The target is Protein FAM136A-like, from Mesangiospermae: MDHFAAAEEQLASQRLRQKLEEVNAAAQTNLAPVQDHVNYTLQKAYFKCAYECFDRSRRQDEITNCVENCSIPLSNVQQTFENEMAQFQVSYPVFM

The starting binder is a nanobody, numbered sequentially along its chain: EVQLVESGGGVVQPGGSLRLSCAASGFPLILHIAYWYRQAAGIERELIASIMNKGIIKYVDSVKGRFTISRDNSENTMYLQMNSLRAEDTGLYYCASLDMFDSFYFNGPIYWGQGTLVTVSS

Computed backbone of the complex, before any changes:
């Protein structure tokens, strides 16, 4: 009995994972145009930030740190996006 | 041309320490999210730590307080300091990275190293 129950649980788990993968793939396809636009906008903002780091009154190590900090907003947006996607998955537990 | 190369793996006693390195070439690691994954025999790779720029570091619960990820942008290298090692930490350790501009595509890391073996033997 325990072996049969474990096998049935594993099969159900595999079906669930397969459905989740299908949903995620469809989500990626449908979101790609929005992701492309966001990526373009963030890259443009990053390079503008990095450009403004260059100032003749700054030492090279100060410029380097300034440019490195231009990536922090990208990291914050990425964390926000990951948090929203986790909430979406929790909010739709029965779509499979 | 684009490479991630891990080093620092070896055999260590339980409670011991190792420091892993991941040298990146062909791209600036500062513009990537950098990751450490590990894989025990017979199971899938698991994410254990990640680092984005200086302020954003994440760990899975099983390694928190024992492992420390860091990055040296001038050497284009990231590190994993592993302390208080346990037998269950044994596995192949991979570094991986993802361009931060690609992170919105629901994709996992794009670039992977070949792995470095860590054996914690009792």
């Amino acid at each position: 009995m325990d072996h049969f129950a474990a096998a049935e649980e594993q099969l159900a788990s595999q079906r669930l994972r397969q459905k989740l993968e299908e949903v995620n793939a469809a989500a990626q396809t449908n979101l790609a145009p929005v992701q492309d636009h966001v990526n373009y906008t963030l890259q443009k903002a990053y390079f503008k930030c990095a450009y403004e780091c260059f100032d003749r009154s700054r030492r090279q190590d100060e410029i380097t740190n300034c440019v490195e900090n231009c990536s922090i907003p990208l990291s914050n947006v990425q964390q926000t996006f990951e948090n929203e996607m986790a909430q979406f998955q929790v909010s739709y537990p029965v779509f499979m | 041309e684009v490479q991630l190369v891990e080093s620092g793996g070896g055999v260590v006693q339980p409670g011991g320490s190792l420091r892993l390195s991941c040298a990146a070439s062909g791209f600036p690691l500062i513009l990537h999210i950098a990751y450490w994954y590990r894989q025990a025999a017979g199971i899938e790779r698991e994410l254990i730590a990640s680092i984005m720029n200086k302020g954003i570091i994440k760990y899975v619960d099983s390694v928190k307080g024992r492992f420390t990820i860091s990055r040296d942008n001038s050497e284009n290298t990231m590190y994993l300091q592993m302390n208080s090692l346990r037998a269950e930490d044994t596995g192949l350790y991979y570094c991986a990275s993802l361009d931060m501009f690609d992170s919105f595509y629901f994709n996992g890391p794009i670039y992977w190293g070949q792995g470095t073996l860590v054996t914690v033997s009792s």

All structures and binding effects here are computed predictions, not measurements.

## Round 1: F104N/Y105H

The way I see it, F104N/Y105H is a predicted loss for binding. Two large aromatics in the binder's CDR3 loop become smaller and more polar, leaving less nonpolar surface to bury. Neither the start nor the variant has a reliable position on the target, so contacts cannot explain the result. The start remains the best design so far.

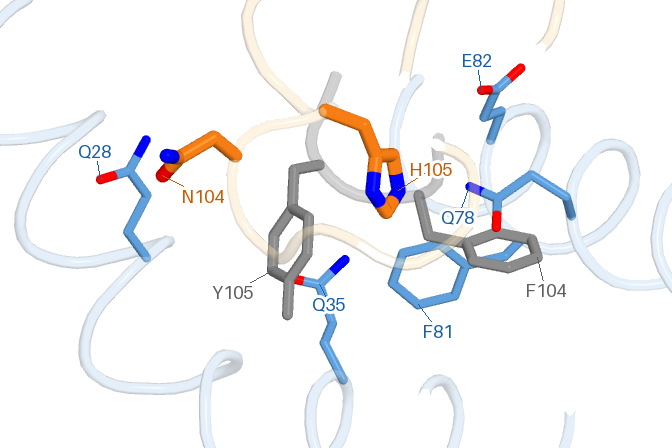
F104N/Y105H near target Q28, Q35 and F81, with the old binder overlaid on the new pose: old side chains gray, new ones orange, target residues blue. Each close-up shows one of several predicted models, with close polar atoms joined by dashes; the discussion ignores those that don't recur across predictions.

## Round 2: L98I/F106P

Variant L98I/F106P, modelled against the target, shows about the same affinity. Within CDR3, isoleucine moves a side-chain branch closer to the backbone, while proline removes an aromatic ring and restricts the loop. The pose remains uncertain, and the edits could be neutral or could cancel. Neither is kept.

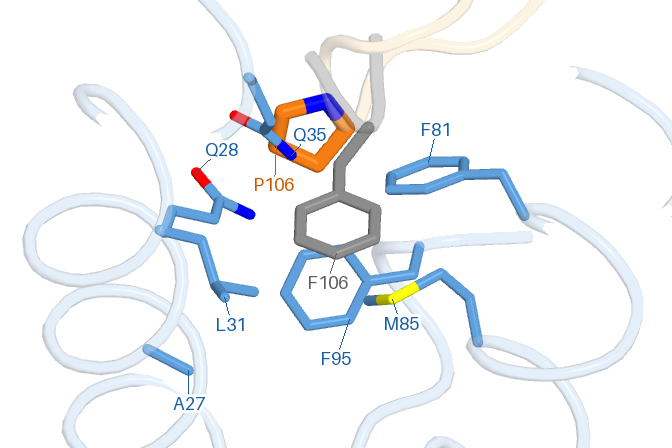
F106P with target Q28, L31, F81 and M85.

## Round 3: F101I/F104D

On this prediction, F101I/F104D would make binding weaker, so it is set aside. CDR3 loses two rings and gains a negative charge, which is costly to bury. Either edit could be responsible, and there are no dependable contacts to consult.

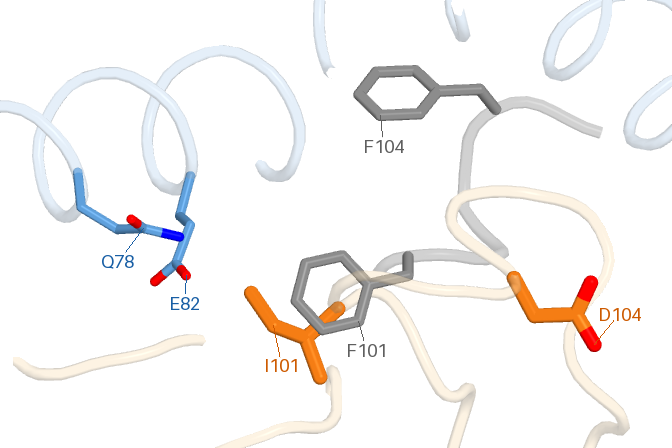
F101I/F104D near target Q78 and E82, with the old binder overlaid.

## Round 4: F101N/F104V

With F101N/F104V, the modelled complex seems more loosely bound, and the pair is dropped. This time binder position 101 turns polar while 104 stays hydrophobic. The pose is unresolved, but a smaller greasy residue at one position apparently cannot make up for losing both rings.

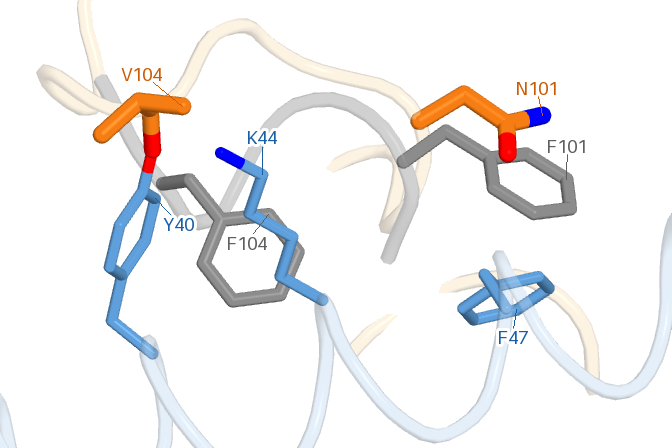
F101N/F104V near target Y40, K44 and F47, with the old binder overlaid.

## Round 5: S103L

The S103L variant brings no real predicted gain or loss and is not kept. A small hydroxyl side chain in CDR3 becomes a larger hydrocarbon. Its indifference suggests a tolerant position, although no trustworthy pose shows why.

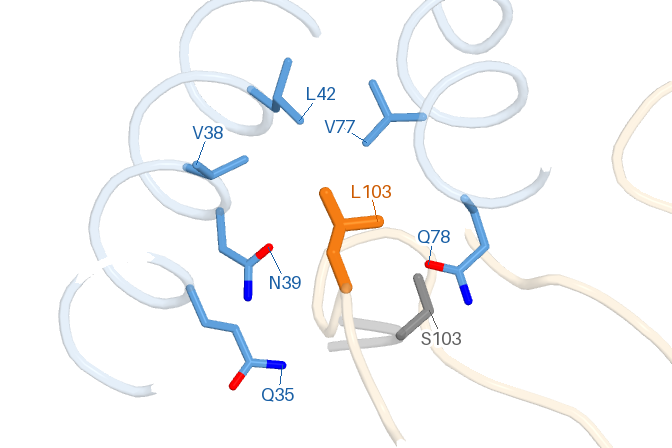
S103L with target Q35, V38, L42 and Q78.

## Round 6: M100V/F101S

As I read the prediction, M100V/F101S is a loss for binding, so the start stays. Both CDR3 side chains shrink, giving up hydrophobic surface. Contacts remain unknown, and although another weaker variant lacks binder F101, the paired edit prevents blaming that position alone.

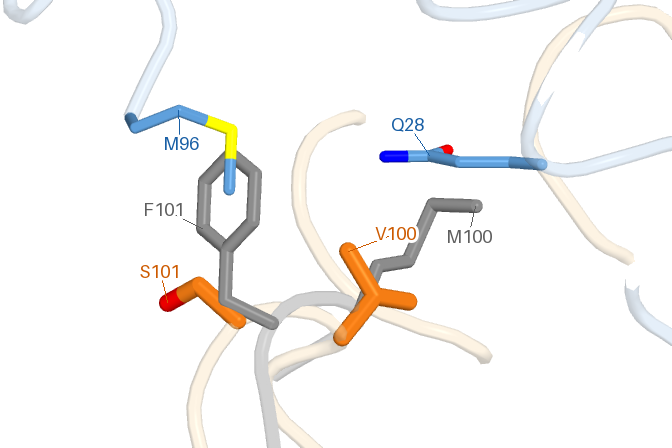
M100V/F101S near target Q28 and M96, with the old binder overlaid.

## Round 7: F104N

Variant F104N shows a computed loss in affinity and is discarded. It isolates one edit from round 1: replacing this CDR3 ring with a small amide is enough to hurt. Lost hydrophobic burial is a reasonable inference, though the pose is too uncertain to confirm it.

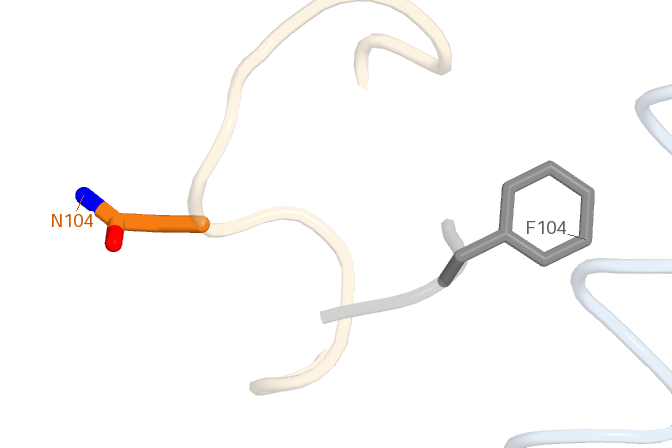
F104N with the old binder overlaid and no target residue close enough to draw.

## Round 8: F104N/F106S

On this prediction, F104N/F106S would weaken binding, and it is not carried forward. Two CDR3 phenylalanines become polar, again without a settled pose. Since F104N is unfavorable alone, this says little about serine at 106.

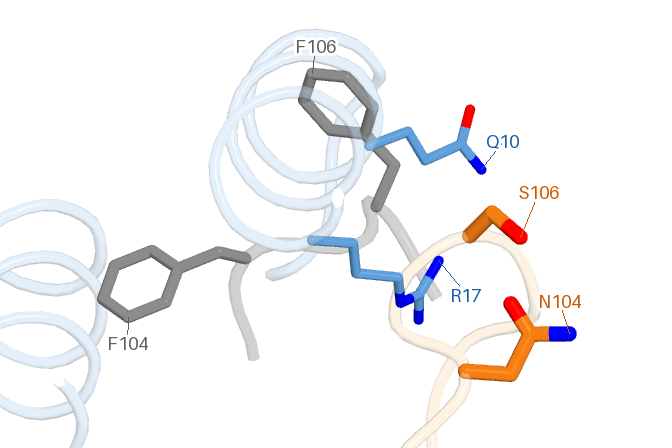
F104N/F106S near target Q10 and R17, with the old binder overlaid.

## Round 9: S103N

With S103N, the modelled complex seems about as tightly bound, so serine stays. No reliable contacts are available, but binder position 103 accepts both an amide and leucine, suggesting that its polarity matters little.

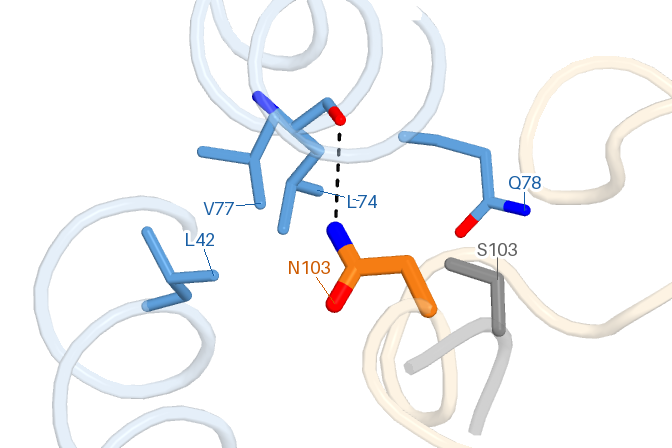
S103N with target L42, L74, V77 and Q78.

## Round 10: F106D

The F106D variant is one to drop, predicted to bind the target worse. Aspartate puts a charge in place of a CDR3 ring. With the pose unresolved, the cost of stripping water from that charge is only a possible explanation.

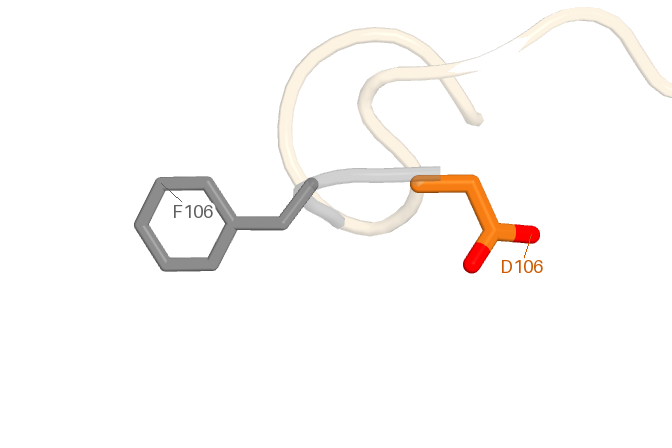
F106D with the old binder overlaid and no target residue close enough to draw.

## Round 11: F104R

The way I see it, F104R is a predicted loss for binding, and phenylalanine stays. Arginine is large but charged, so size alone does not seem to satisfy this CDR3 position. A hydrophobic ring would fit every result here, though no firm pose supports that reading.

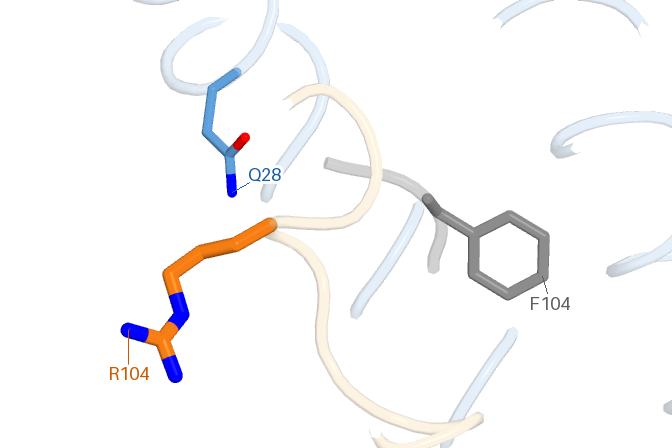
F104R near target Q28, with the old binder overlaid.

## Round 12: N53R/S103G

Variant N53R/S103G, modelled against the target, loses affinity. CDR2 gains a long, positive side chain, while glycine makes CDR3 more flexible. There are no usable contacts to separate these effects, and the start is still the best design so far.

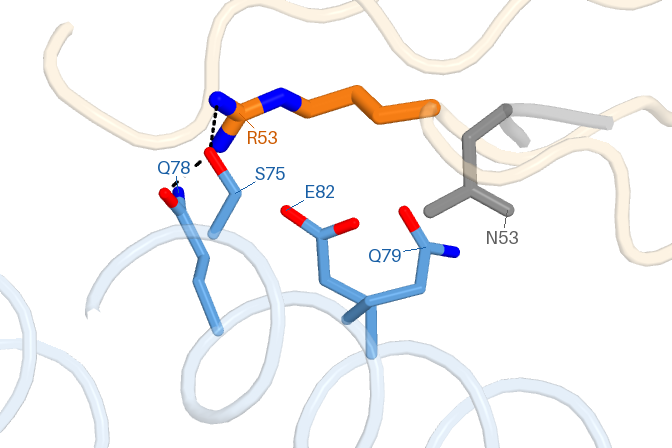
N53R near target S75, Q78, Q79 and E82, with the old binder overlaid.

## Round 13: F106P

On this prediction, F106P would make binding stronger, and it becomes the best design so far. The binder now has a credible pose, with P106 in CDR3 resting against target Q28 and Y92. Proline offers a compact nonpolar ring and may hold the loop in a useful shape.

Compare round 2, where the same edit together with L98I brings no gain. Isoleucine at binder position 98 probably offsets the benefit, which shows how a paired edit can hide a useful one.

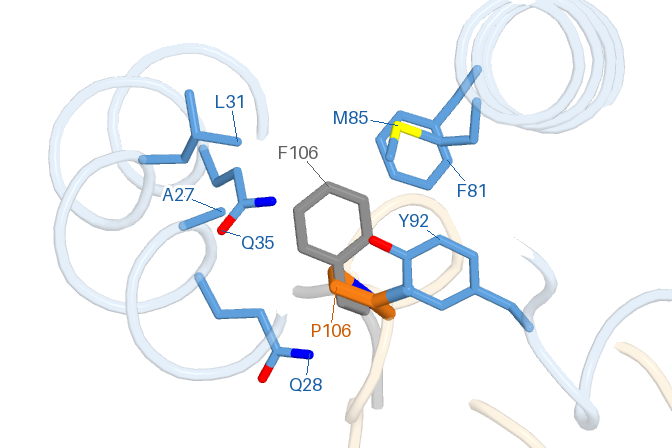
F106P with target Q28, L31, F81, M85 and Y92.

## Round 14: M100Y

With M100Y, the modelled complex seems more loosely bound, so methionine stays. M100 in CDR3 lies against target L74, whereas the tyrosine variant can no longer be placed reliably. A flexible methionine may fit a space that cannot take a broad, rigid ring.

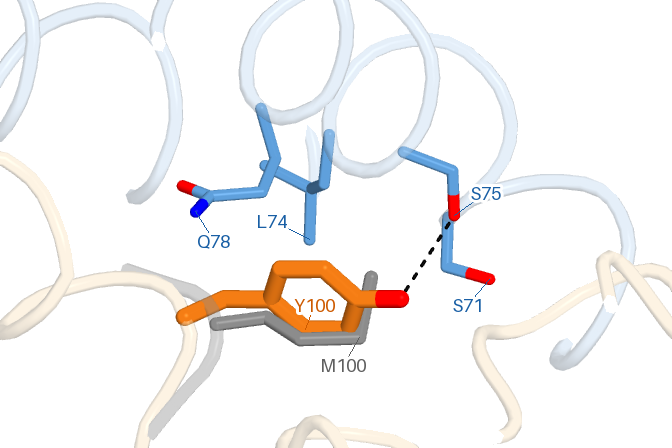
M100Y with target S71, L74, S75 and Q78.

## Round 15: L31I/M52F

The L31I/M52F variant is a keeper, predicted to bind the target far better. In CDR1, I31 meets target Y46 just as leucine does. In CDR2, F52 retains methionine's contacts with target S75 and Q78 and also reaches L74, plausibly covering more of the helix's nonpolar surface.

The neighbors adjust too. Binder I30 gains contact with target V67, while binder I33 leaves target Q78. Binder N53 now leans on target E68, trading a hydrogen bond to that residue's backbone for one to target S75. F52 is a tempting explanation, but neither edit is tested alone. Both join F106P.

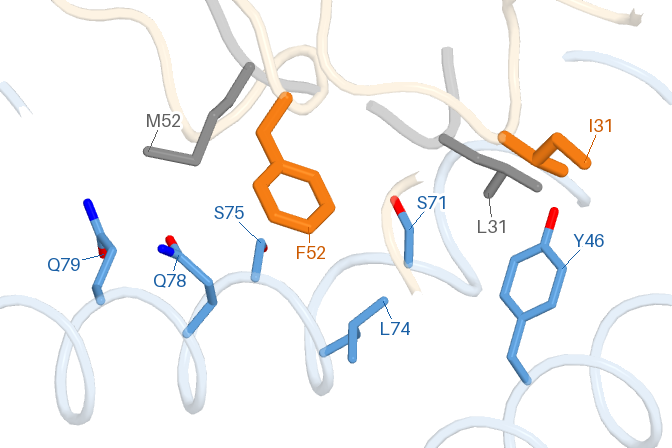
L31I/M52F with target Y46, L74, S75 and Q78.

## Round 16: G55V/I56N

As I read the prediction, G55V/I56N is a gain for binding, and both CDR2 edits are carried forward. G55 has no steady partner, whereas V55 supplies a hydrophobic side chain against target I72. N56 keeps isoleucine's contact with target S75 but loses Q79.

Binder F52 also reaches target S71, and binder N53 hydrogen-bonds to the S71 backbone, while the backbone of binder K54 loses its bond to target E68. The loop may sit more snugly along the helix, with the credit belonging to the pair.

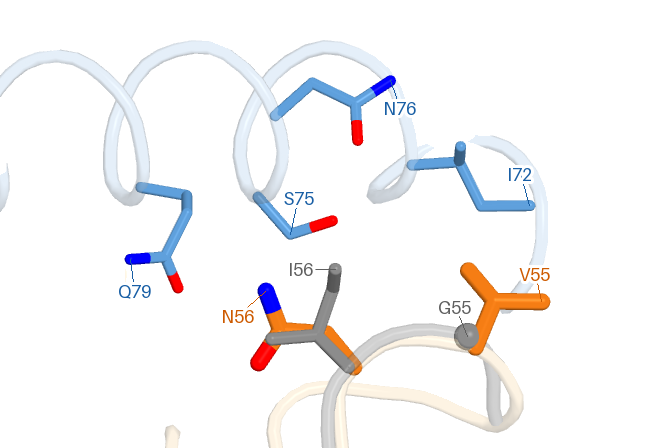
G55V/I56N with target I72, S75, N76 and Q79.

## Round 17: K54S

Variant K54S shows essentially no change in computed affinity, so lysine stays. K54 in CDR2 hydrogen-bonds to target N65 and lies against E68, while serine bonds to target N69 instead. One polar contact seems able to substitute for another.

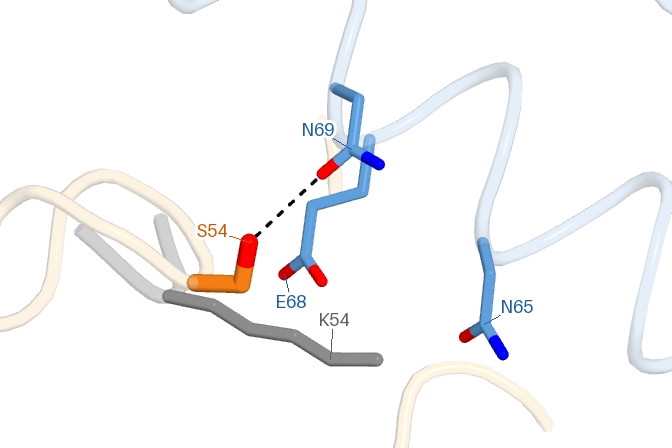
K54S with target N65, E68 and N69.

## Round 18: I30L

On this prediction, I30L would leave binding much the same, and it is not kept. I30 in CDR1 sits against target V67 and E68, whereas leucine only grazes these and T64. Binder I31 also loses target Y46. The thinner contacts do not explain the unchanged outcome.

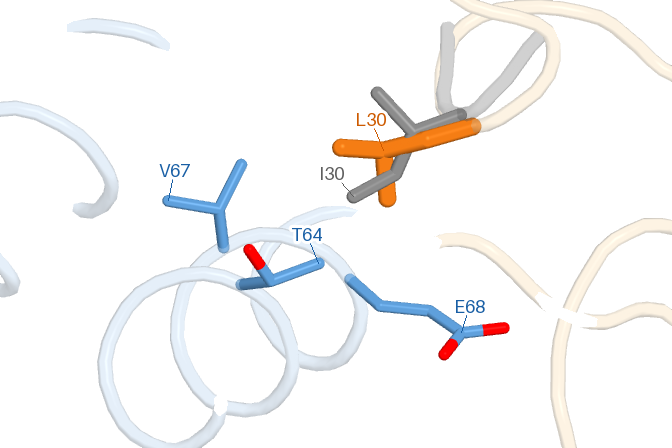
I30L with target T64, V67 and E68.

## Round 19: K54Q

With K54Q, the modelled complex seems about as tightly bound, and lysine again stays. Glutamine hydrogen-bonds to target E68, replacing lysine's packing there and its bond to target N65. As with serine, the positive charge appears dispensable.

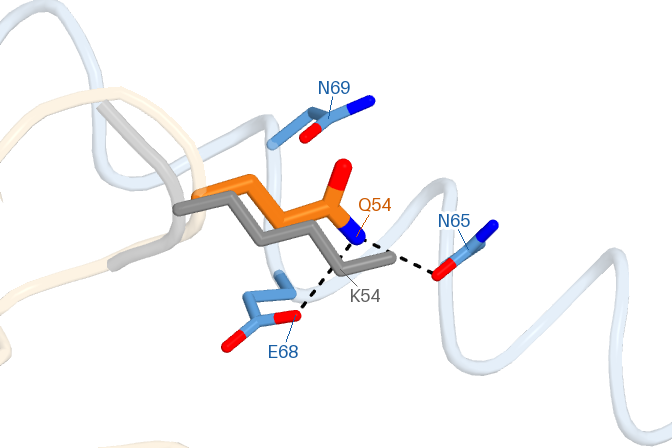
K54Q with target N65, E68 and N69.

## What this target wants

The best design overall carries L31I/M52F/G55V/I56N/F106P and is predicted to bind far better than the start, with moderate confidence in its interface.

Its sequence is: EVQLVESGGGVVQPGGSLRLSCAASGFPLIIHIAYWYRQAAGIERELIASIFNKVNIKYVDSVKGRFTISRDNSENTMYLQMNSLRAEDTGLYYCASLDMFDSFYPNGPIYWGQGTLVTVSS

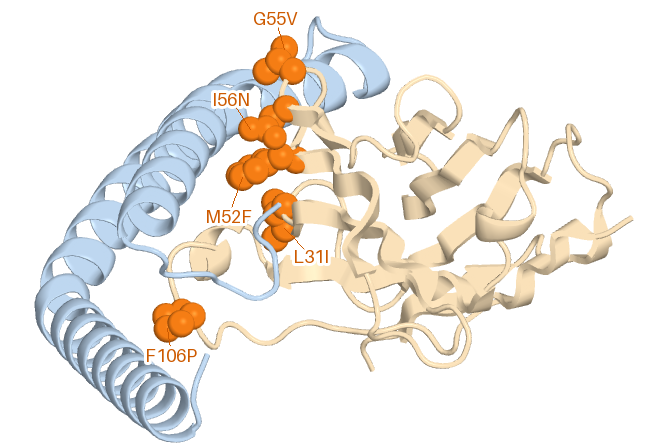
The whole final complex, with the target pale blue, the binder pale orange and side chains that differ from the start as orange spheres.

The predictions favor a hydrophobic, aromatic CDR3 against the target's helices. Binder F104 sits among target V38, L42, L74, V77, Q78 and F81, and binder F101 against target Q43, Y46, F47 and L74. Keep both rings, along with flexible M100, proline at 106, and Y105, which hydrogen-bonds to target D36. The cases for F101 and Y105 rest on contacts and paired edits.

In CDR2, they favor aromatic F52 and small hydrophobic V55 beside polar N53 and N56, along the target helix from S71 to Q78. In CDR1, branched I30 and I31 cover target V67 and Y46. The framework contributes untested contacts, including a salt bridge from binder R71 to target E68.

Binder positions 54 and 103 tolerate the single edits tried. The predictions argue against polar or charged residues at 104, tyrosine at 100, aspartate at 106 and probably isoleucine at 98, where leucine rests on target V94.